# Editing a minibinder against a winged helix-turn-helix regulator

A tyrosine stands out from a helix of the target, a winged helix-turn-helix transcriptional regulator from Eubacteriales. A proline and several polar residues lie nearby, with strands and loops alongside. The binder is a helical miniprotein of 84 residues. All structures and binding outcomes described here are computed by a model, not measured.

Target sequence: MNSYNATLPVLKALCDETRLCILRLLSGGEKNGCEIHRAFCCTQPTISYHMKLLVDSGLVLCRREGCAAQYSLNTELWPSVEQLLDVLCTRTEATKEDQHE

Starting binder: SLSRKEALREYRAVARETRYRIKNGENPAKAMNAAFDERPELPSDEFFDLQALAGKALIAFDKNPGMSKKEAIEIVDEFEAALN

Predicted complex (target, then binder):
Amino acid sequence: MNSYNATLPVLKALCDETRLCILRLLSGGEKNGCEIHRAFCCTQPTISYHMKLLVDSGLVLCRREGCAAQYSLNTELWPSVEQLLDVLCTRTEATKEDQHE
Amino acid sequence: SLSRKEALREYRAVARETRYRIKNGENPAKAMNAAFDERPELPSDEFFDLQALAGKALIAFDKNPGMSKKEAIEIVDEFEAALN
């Protein structure tokens, strides 16, 4: 896996204020589409597209329950996203001489 | 509830009405929302794929509020073309 090719779609999906808010909502547990739509002032088609982008990126898991979709965070993805951000924002070990313990 | 054939027909009607309203000077997002307001059964999770296509257009309208009529109509045309 090239270092950025697998993560770039995830970063693109994160680059939207509404999608960040949806992810924060889902941190409180699995929710259906109605619960998500009720939390925002945008239209149902708009929410549906945001959910499509989040699911396609792997950030959100979707399981069908009858006619309703249930959405939850993909807990397996988050450590790799955190690791990427840490690498990009963290100085090399040669520059971490302040020694936090 | 609607069959998929009926839903497609209604979503195509949304596209046509949105285009008409944009040509008459309405804001593209308002035009599309007005077309949906006339069709209360249309947004539904049963046709999530069609609903998401409309959402893509609405988001595109919001991301470029200074968009020309030509650009807005192109977005409507792309939405309509994806309805299959």

At the start, the binder's third helix lies across target Q44, P45, T46, S48, Y49, H50 and K52. Binder F36, in the second helix, also meets target P45, and binder P43, in the following loop, meets target Q44. Each round edits the binder and compares the result with the parent sequence, the best design up to that point.

## Round 1: S44G

Binder S44 sits in the loop before helix 3 and only grazes target Q44. Here S44G lowers predicted binding, and the model cannot place the variant with confidence. Glycine adds backbone freedom, which may loosen a loop at the edge of the interface. The parent sequence is kept.

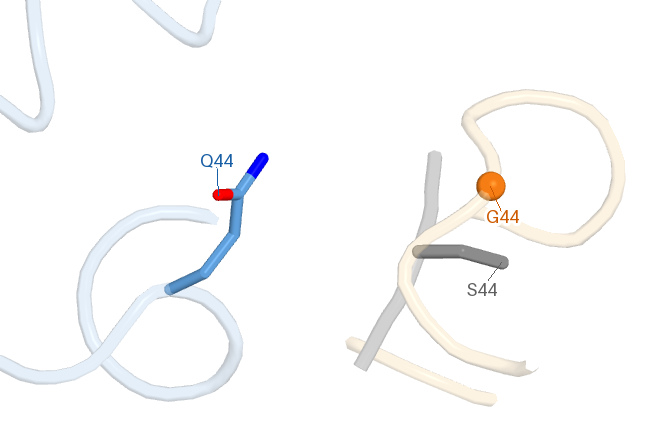
The S44G edit beside target Q44, with the old side chain in gray, the new one in orange and target residues in blue. Only one of the repeated predictions is pictured each time, with dashes for its possible hydrogen bonds; the text counts only contacts that most of the models share.

## Round 2: E26G

Binder E26 is a loop residue with no consistent contact with the target. With E26G, the predicted affinity stays about where it was. The glycine makes no regular contact either, so the position probably matters little to recognition. The edit is not carried forward.

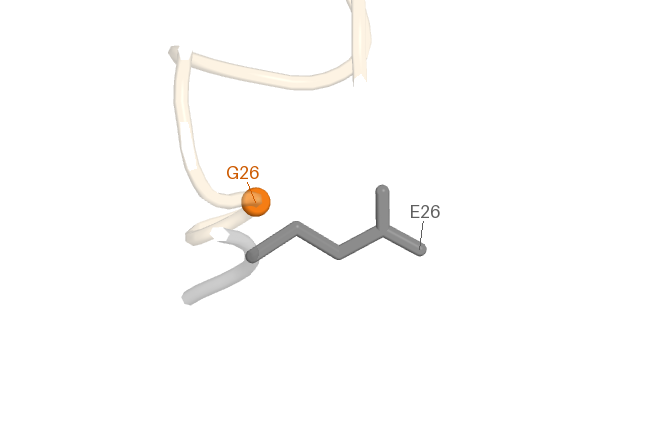
The E26G edit, with no target residue close enough to be drawn.

## Round 3: A52D and L58I

Both edits fall in helix 3, where binder A52 rests against target S48 and Y49, and binder L58 brushes target T43, P45 and T46. The model says the pair greatly weakens the interface, and it finds no reliable binding arrangement. Aspartate may bury a charge where a methyl group fitted, while isoleucine branches close to the backbone and may pack differently from leucine. Neither edit is tested alone, and both are dropped.

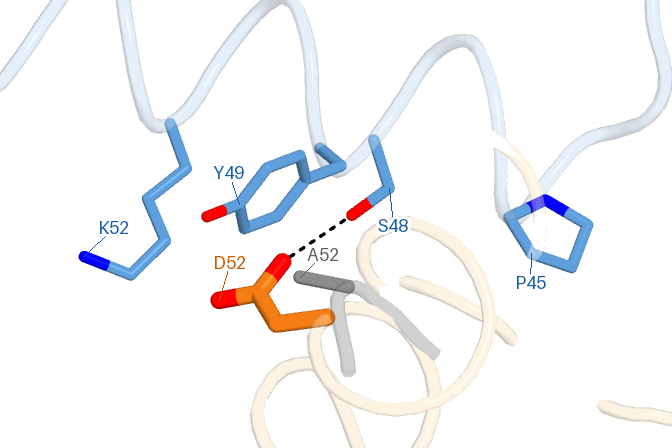
The A52D edit among target P45, S48, Y49 and K52.

## Round 4: N33S and G55Y

Binder N33, in helix 2, lightly touches target T43, and binder G55, in helix 3, skims target P45, T46 and Y49. Introducing the two edits sharply decreases the predicted affinity and leaves the binder's placement uncertain. A tyrosine ring plausibly has no room where glycine lets the helices approach closely, although N33S may contribute as well. The parent sequence stands.

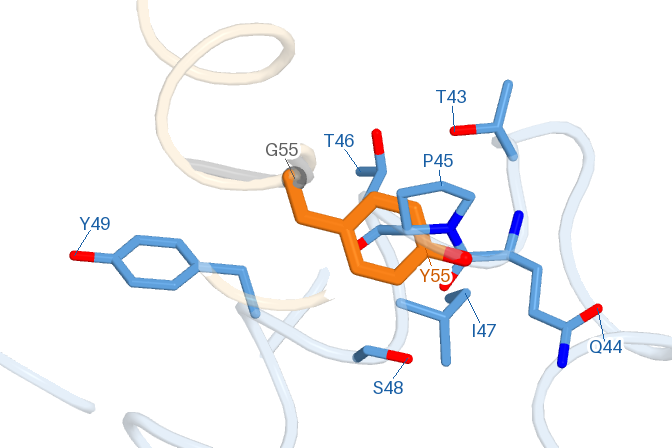
The G55Y variant laid onto the earlier design's pose, near target P45, T46, Y49 and their neighbours.

## Round 5: Q51L

Binder Q51, in helix 3, lies against target Q44, P45 and S48 and forms a hydrogen bond with that serine. Here Q51L lowers predicted binding, and no dependable pose emerges. Leucine has similar bulk but no polar tip, so the likely cost is the bond to the serine hydroxyl. Glutamine stays.

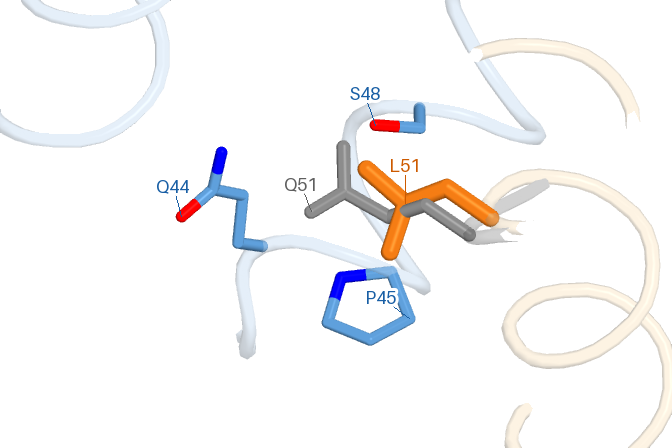
The Q51L edit facing target Q44, P45 and S48.

## Round 6: K56P

Binder K56, in helix 3, lies along the ring of target Y49. With K56P, the predicted affinity falls, and the model is unsure where the binder sits. Proline removes the long side chain that met the ring, and its lack of a backbone NH may also disturb the helix. The edit is discarded.

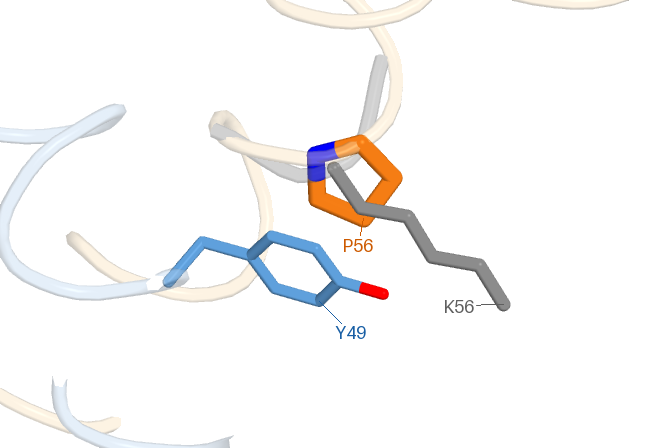
The K56P edit next to target Y49.

## Round 7: D45V

Binder D45, in the loop before helix 3, makes only glancing contact with target Q44 and C67. The model says D45V severely weakens the interface, with no convincing pose for the variant. Such light contacts do not explain so large a loss. Aspartate often stabilizes the start of a helix and can accept hydrogen bonds from nearby polar groups, and valine's side chain may fail in either role. The parent sequence is retained.

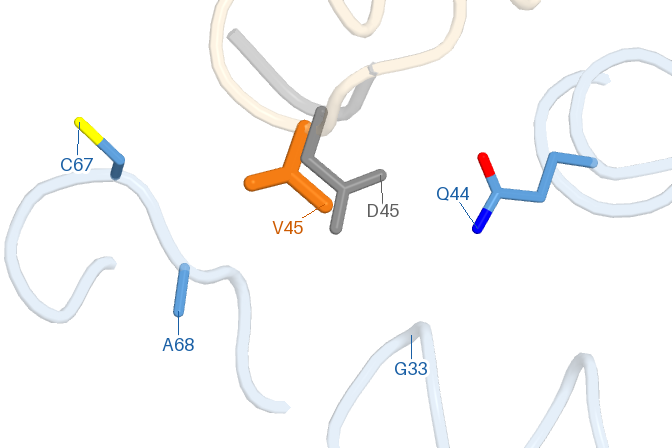
The D45V edit near target G33, Q44, C67 and A68.

## Round 8: Q51V

This edit returns to binder Q51, which meets target Q44 and P45 and hydrogen-bonds to target S48. Introducing Q51V decreases the predicted affinity, and the complex is not confidently modelled. Valine is shorter than leucine and just as unable to bond with the serine, which suggests that nonpolar contact alone is not enough here. The edit is set aside.

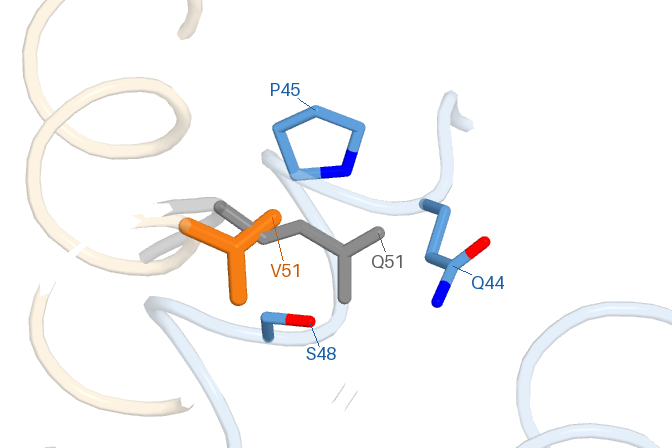
The Q51V edit facing target Q44, P45 and S48.

## Round 9: K56I

The residue replaced is again binder K56, the neighbour of target Y49. Here K56I lowers predicted binding by a wide margin, and the binder has no well-defined position. Isoleucine is hydrophobic enough to suit an aromatic ring, but it lacks lysine's reach, flexibility and charge, any of which may matter. Lysine is kept.

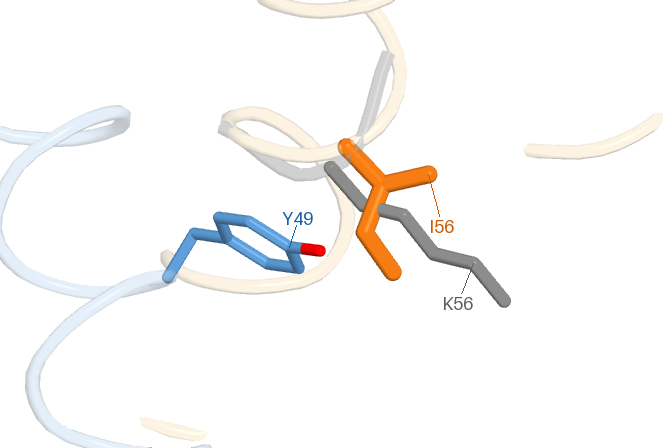
The K56I edit next to target Y49.

## Round 10: I59V

Binder I59, further along helix 3, presses against target T46, Y49 and H50. With I59V, the predicted affinity rises substantially. Valine keeps only the contact with target Y49, while binder L58 now settles against target P45. Removing one methyl group probably relieves crowding and lets the helix seat better, even though position 59 itself touches less of the target. This variant becomes the parent sequence.

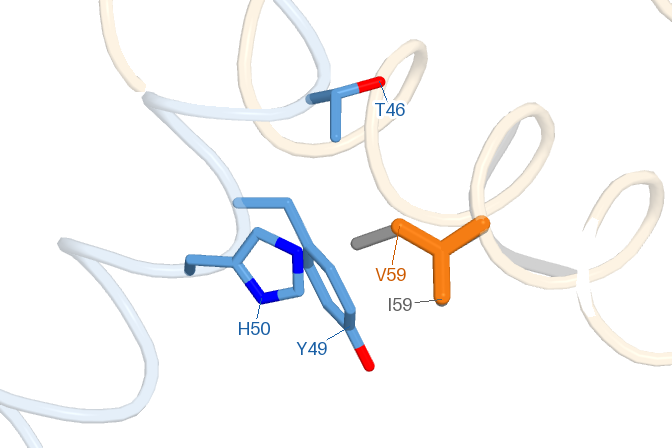
The I59V edit beside target T46, Y49 and H50.

## Round 11: V59I and A81K

Binder V59 contacts target Y49, whereas binder A81, in helix 4, has no regular partner on the target. The model says these edits together greatly weaken the interface. Isoleucine recovers its contacts with target T46 and H50, binder A52 gains one with target Y49, and binder K81 stays clear of the interface. Round 10 points to the restored isoleucine as the likely cause, though an effect of A81K cannot be excluded. Neither edit is kept.

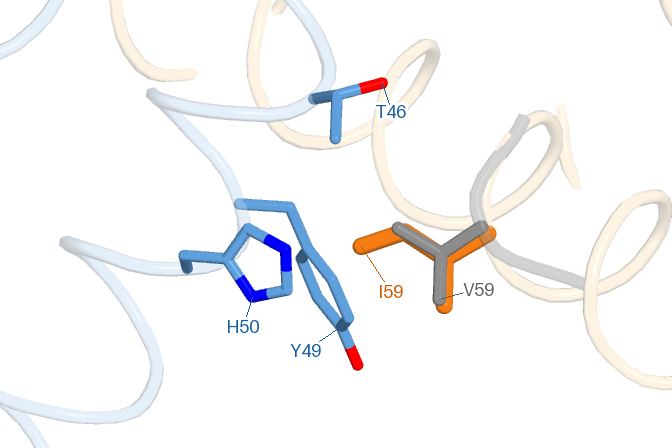
The V59I edit beside target T46, Y49 and H50.

## Round 12: F48P

Binder F48, early in helix 3, leans on target S48 and K52. Introducing F48P decreases the predicted affinity. Proline only grazes target S48, and in the preceding loop binder P43 loses its packing against target Q44 while binder D45 loses a hydrogen bond to the same residue. The rigid proline may reshape the start of the helix and displace that loop. The parent sequence is unchanged.

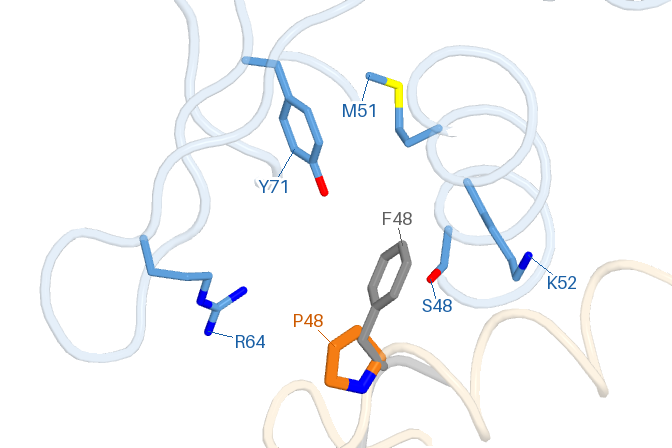
The F48P edit with target S48, M51, K52, R64 and Y71.

## Round 13: G55L

Binder G55, in helix 3, lies close to target P45, T46 and Y49 but touches them only lightly. Here G55L lowers predicted binding steeply, and the model settles on no trustworthy pose. This single edit supports the suggestion from round 4 that a bulky side chain has no room between the helices. Glycine remains.

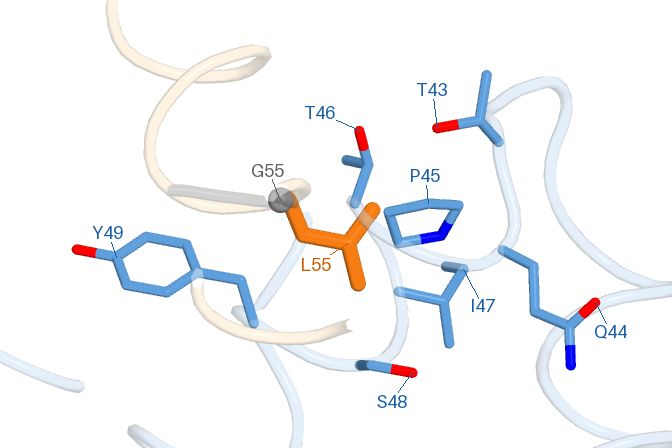
The G55L variant laid onto the earlier design's pose, near target P45, T46, Y49 and their neighbours.

## Round 14: F48W

The ring of binder F48 rests against target S48 and K52 in the parent sequence. With F48W, the predicted affinity falls. Despite its greater surface, tryptophan holds no consistent contact with the target, possibly because its fused rings are too large for the space. The edit is not adopted.

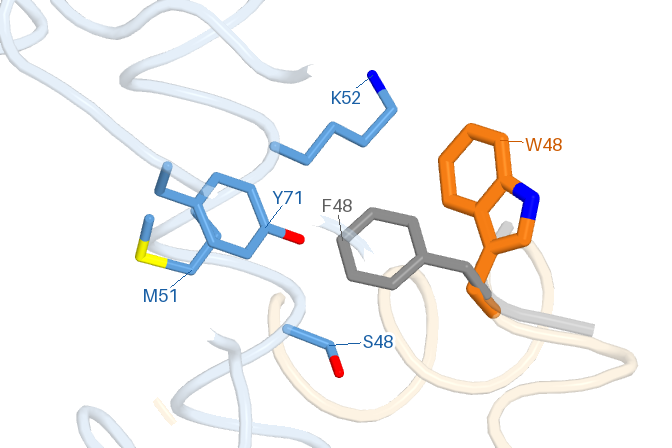
The F48W edit with target S48, M51, K52 and Y71.

## Round 15: P43L and E46D

Both edits lie in the loop before helix 3, where binder P43 contacts target Q44 and P45, and binder E46 has no lasting target contact. The model says the pair strengthens the interface. Binder L43 keeps the contact with target P45 and forms a backbone hydrogen bond to target Q44, while binder D46 remains uninvolved. In exchange, binder D45 loses its hydrogen bond to target Q44, and binder Q51 no longer packs against target Q44 or S48.

Replacing proline frees a backbone NH, which could account for the new bond, but the gain cannot be assigned to either edit alone. Both enter the parent sequence.

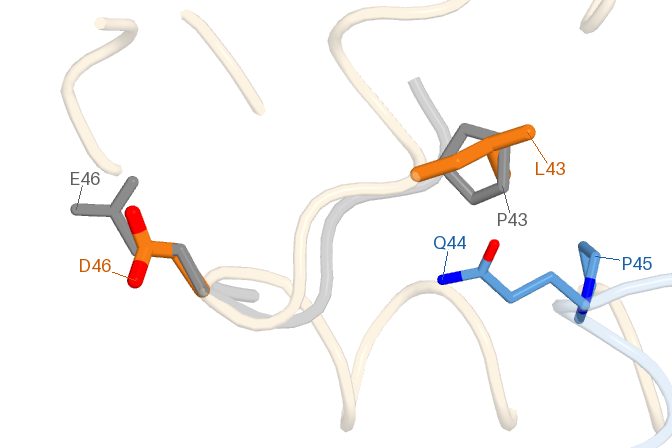
The P43L and E46D edits, shown with target Q44 and P45.

## Round 16: Q51H

Binder Q51 now engages the target through its hydrogen bond to target S48. Introducing Q51H decreases the predicted affinity considerably. Histidine merely brushes target Q44, P45 and S48, and the bond is gone. Although polar, its stiff ring probably cannot put a donor or acceptor where glutamine does. The parent sequence holds.

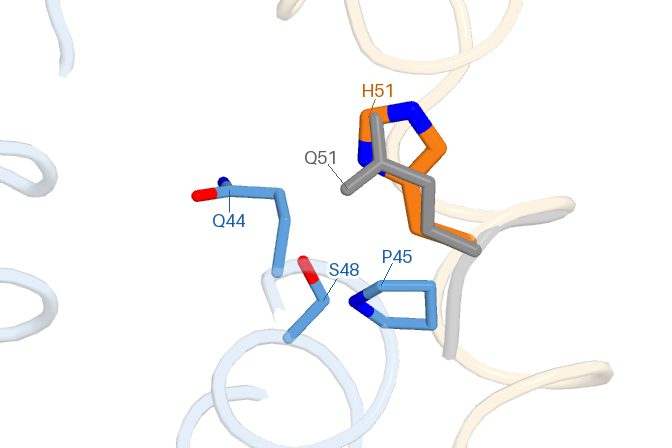
The Q51H edit facing target Q44, P45 and S48.

## Round 17: K56L

Binder K56 still lies against target Y49. Here K56L lowers predicted binding by a large amount. Leucine preserves the tyrosine contact, but further along the chain binder K63 loses a salt bridge with target D16. Touching the ring is evidently not sufficient. As with proline and isoleucine, the loss of lysine's length or charge may alter how the binder sits, though the contacts do not show how. The edit is dropped.

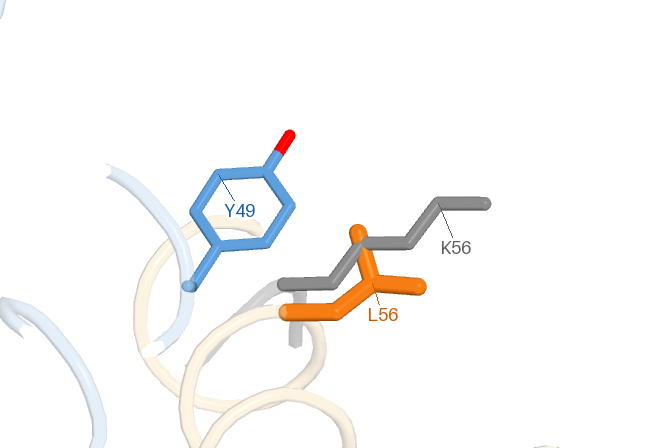
The K56L edit next to target Y49.

## Round 18: F48L

In the current parent sequence, binder F48 sits against target S48, M51 and K52. With F48L, the predicted affinity rises. Leucine itself makes only light contact, with target S48, R64, A69 and Y71. Binder D45, however, gains a backbone hydrogen bond to target R64, packing against target A68 and a hydrogen bond to the backbone of target A69.

Leucine, smaller than either aromatic and kinder to a helix than proline, seems to let the loop reach the target's strands. F48L joins the parent sequence.

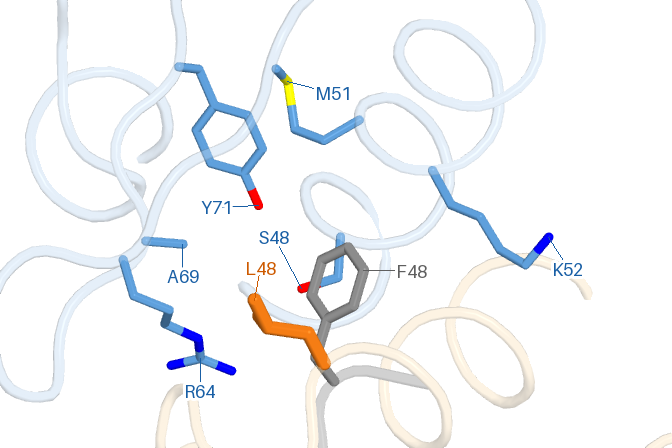
The F48L edit with target S48, M51, K52, R64, A69 and Y71.

## Round 19: Q51A

Binder Q51 retains its hydrogen bond to target S48 in the new parent sequence. The model says Q51A weakens the interface. Alanine only skims target P45 and S48 and cannot form the bond. Its small size makes crowding an unlikely cause, leaving the missing hydrogen bond as the simplest explanation for all the losses at this position. Glutamine is retained.

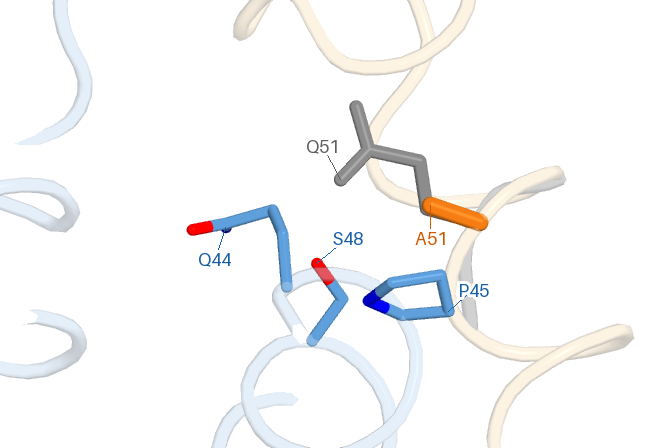
The Q51A edit facing target Q44, P45 and S48.

## The resulting design

The best design overall comes from round 18 and carries P43L, E46D, F48L and I59V. It is predicted to bind far better than the starting binder, and its interface is modelled with confidence.

Final binder: SLSRKEALREYRAVARETRYRIKNGENPAKAMNAAFDERPELLSDDFLDLQALAGKALVAFDKNPGMSKKEAIEIVDEFEAALN

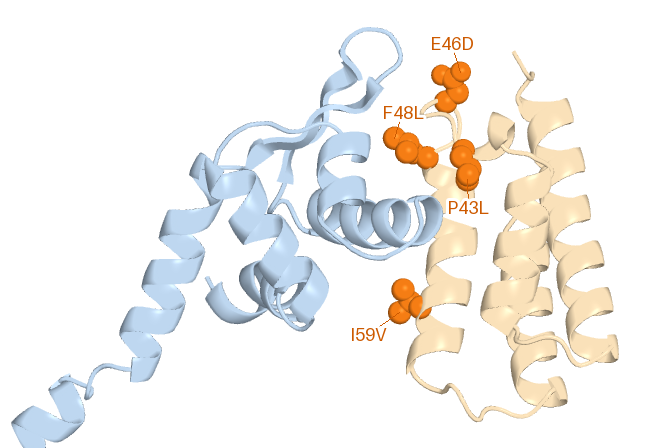
The final complex, with the target in pale blue, the binder in pale orange and the side chains that differ from the start as orange spheres.

## What the target asks of a binder

The predictions favor close nonpolar packing around target P45 and Y49. Binder F36, L43 and L58 cover the proline, while binder A52, K56 and V59 meet the tyrosine, with A52 also reaching target K52. On the binder, position 55 does best as glycine, position 59 as valine rather than isoleucine, and position 56 as lysine rather than a purely hydrophobic residue.

They also favor precisely placed hydrogen bonds: binder Q51 to target S48, the backbone of binder L43 to target Q44, and binder D45 to target R64 and A69. A medium-sized leucine at binder position 48 appears to give D45 access to those strand residues.

The changes the model disfavors are added bulk at binder positions 55 and 59, aromatic rings at 48, proline at 48 or 56, glycine at 44, valine at 45 and every tested replacement of Q51. A charge at binder position 52 is also suspect, though it is never tested alone. At this site, a slightly smaller side chain can improve predicted binding, apparently by letting its neighbours fit better.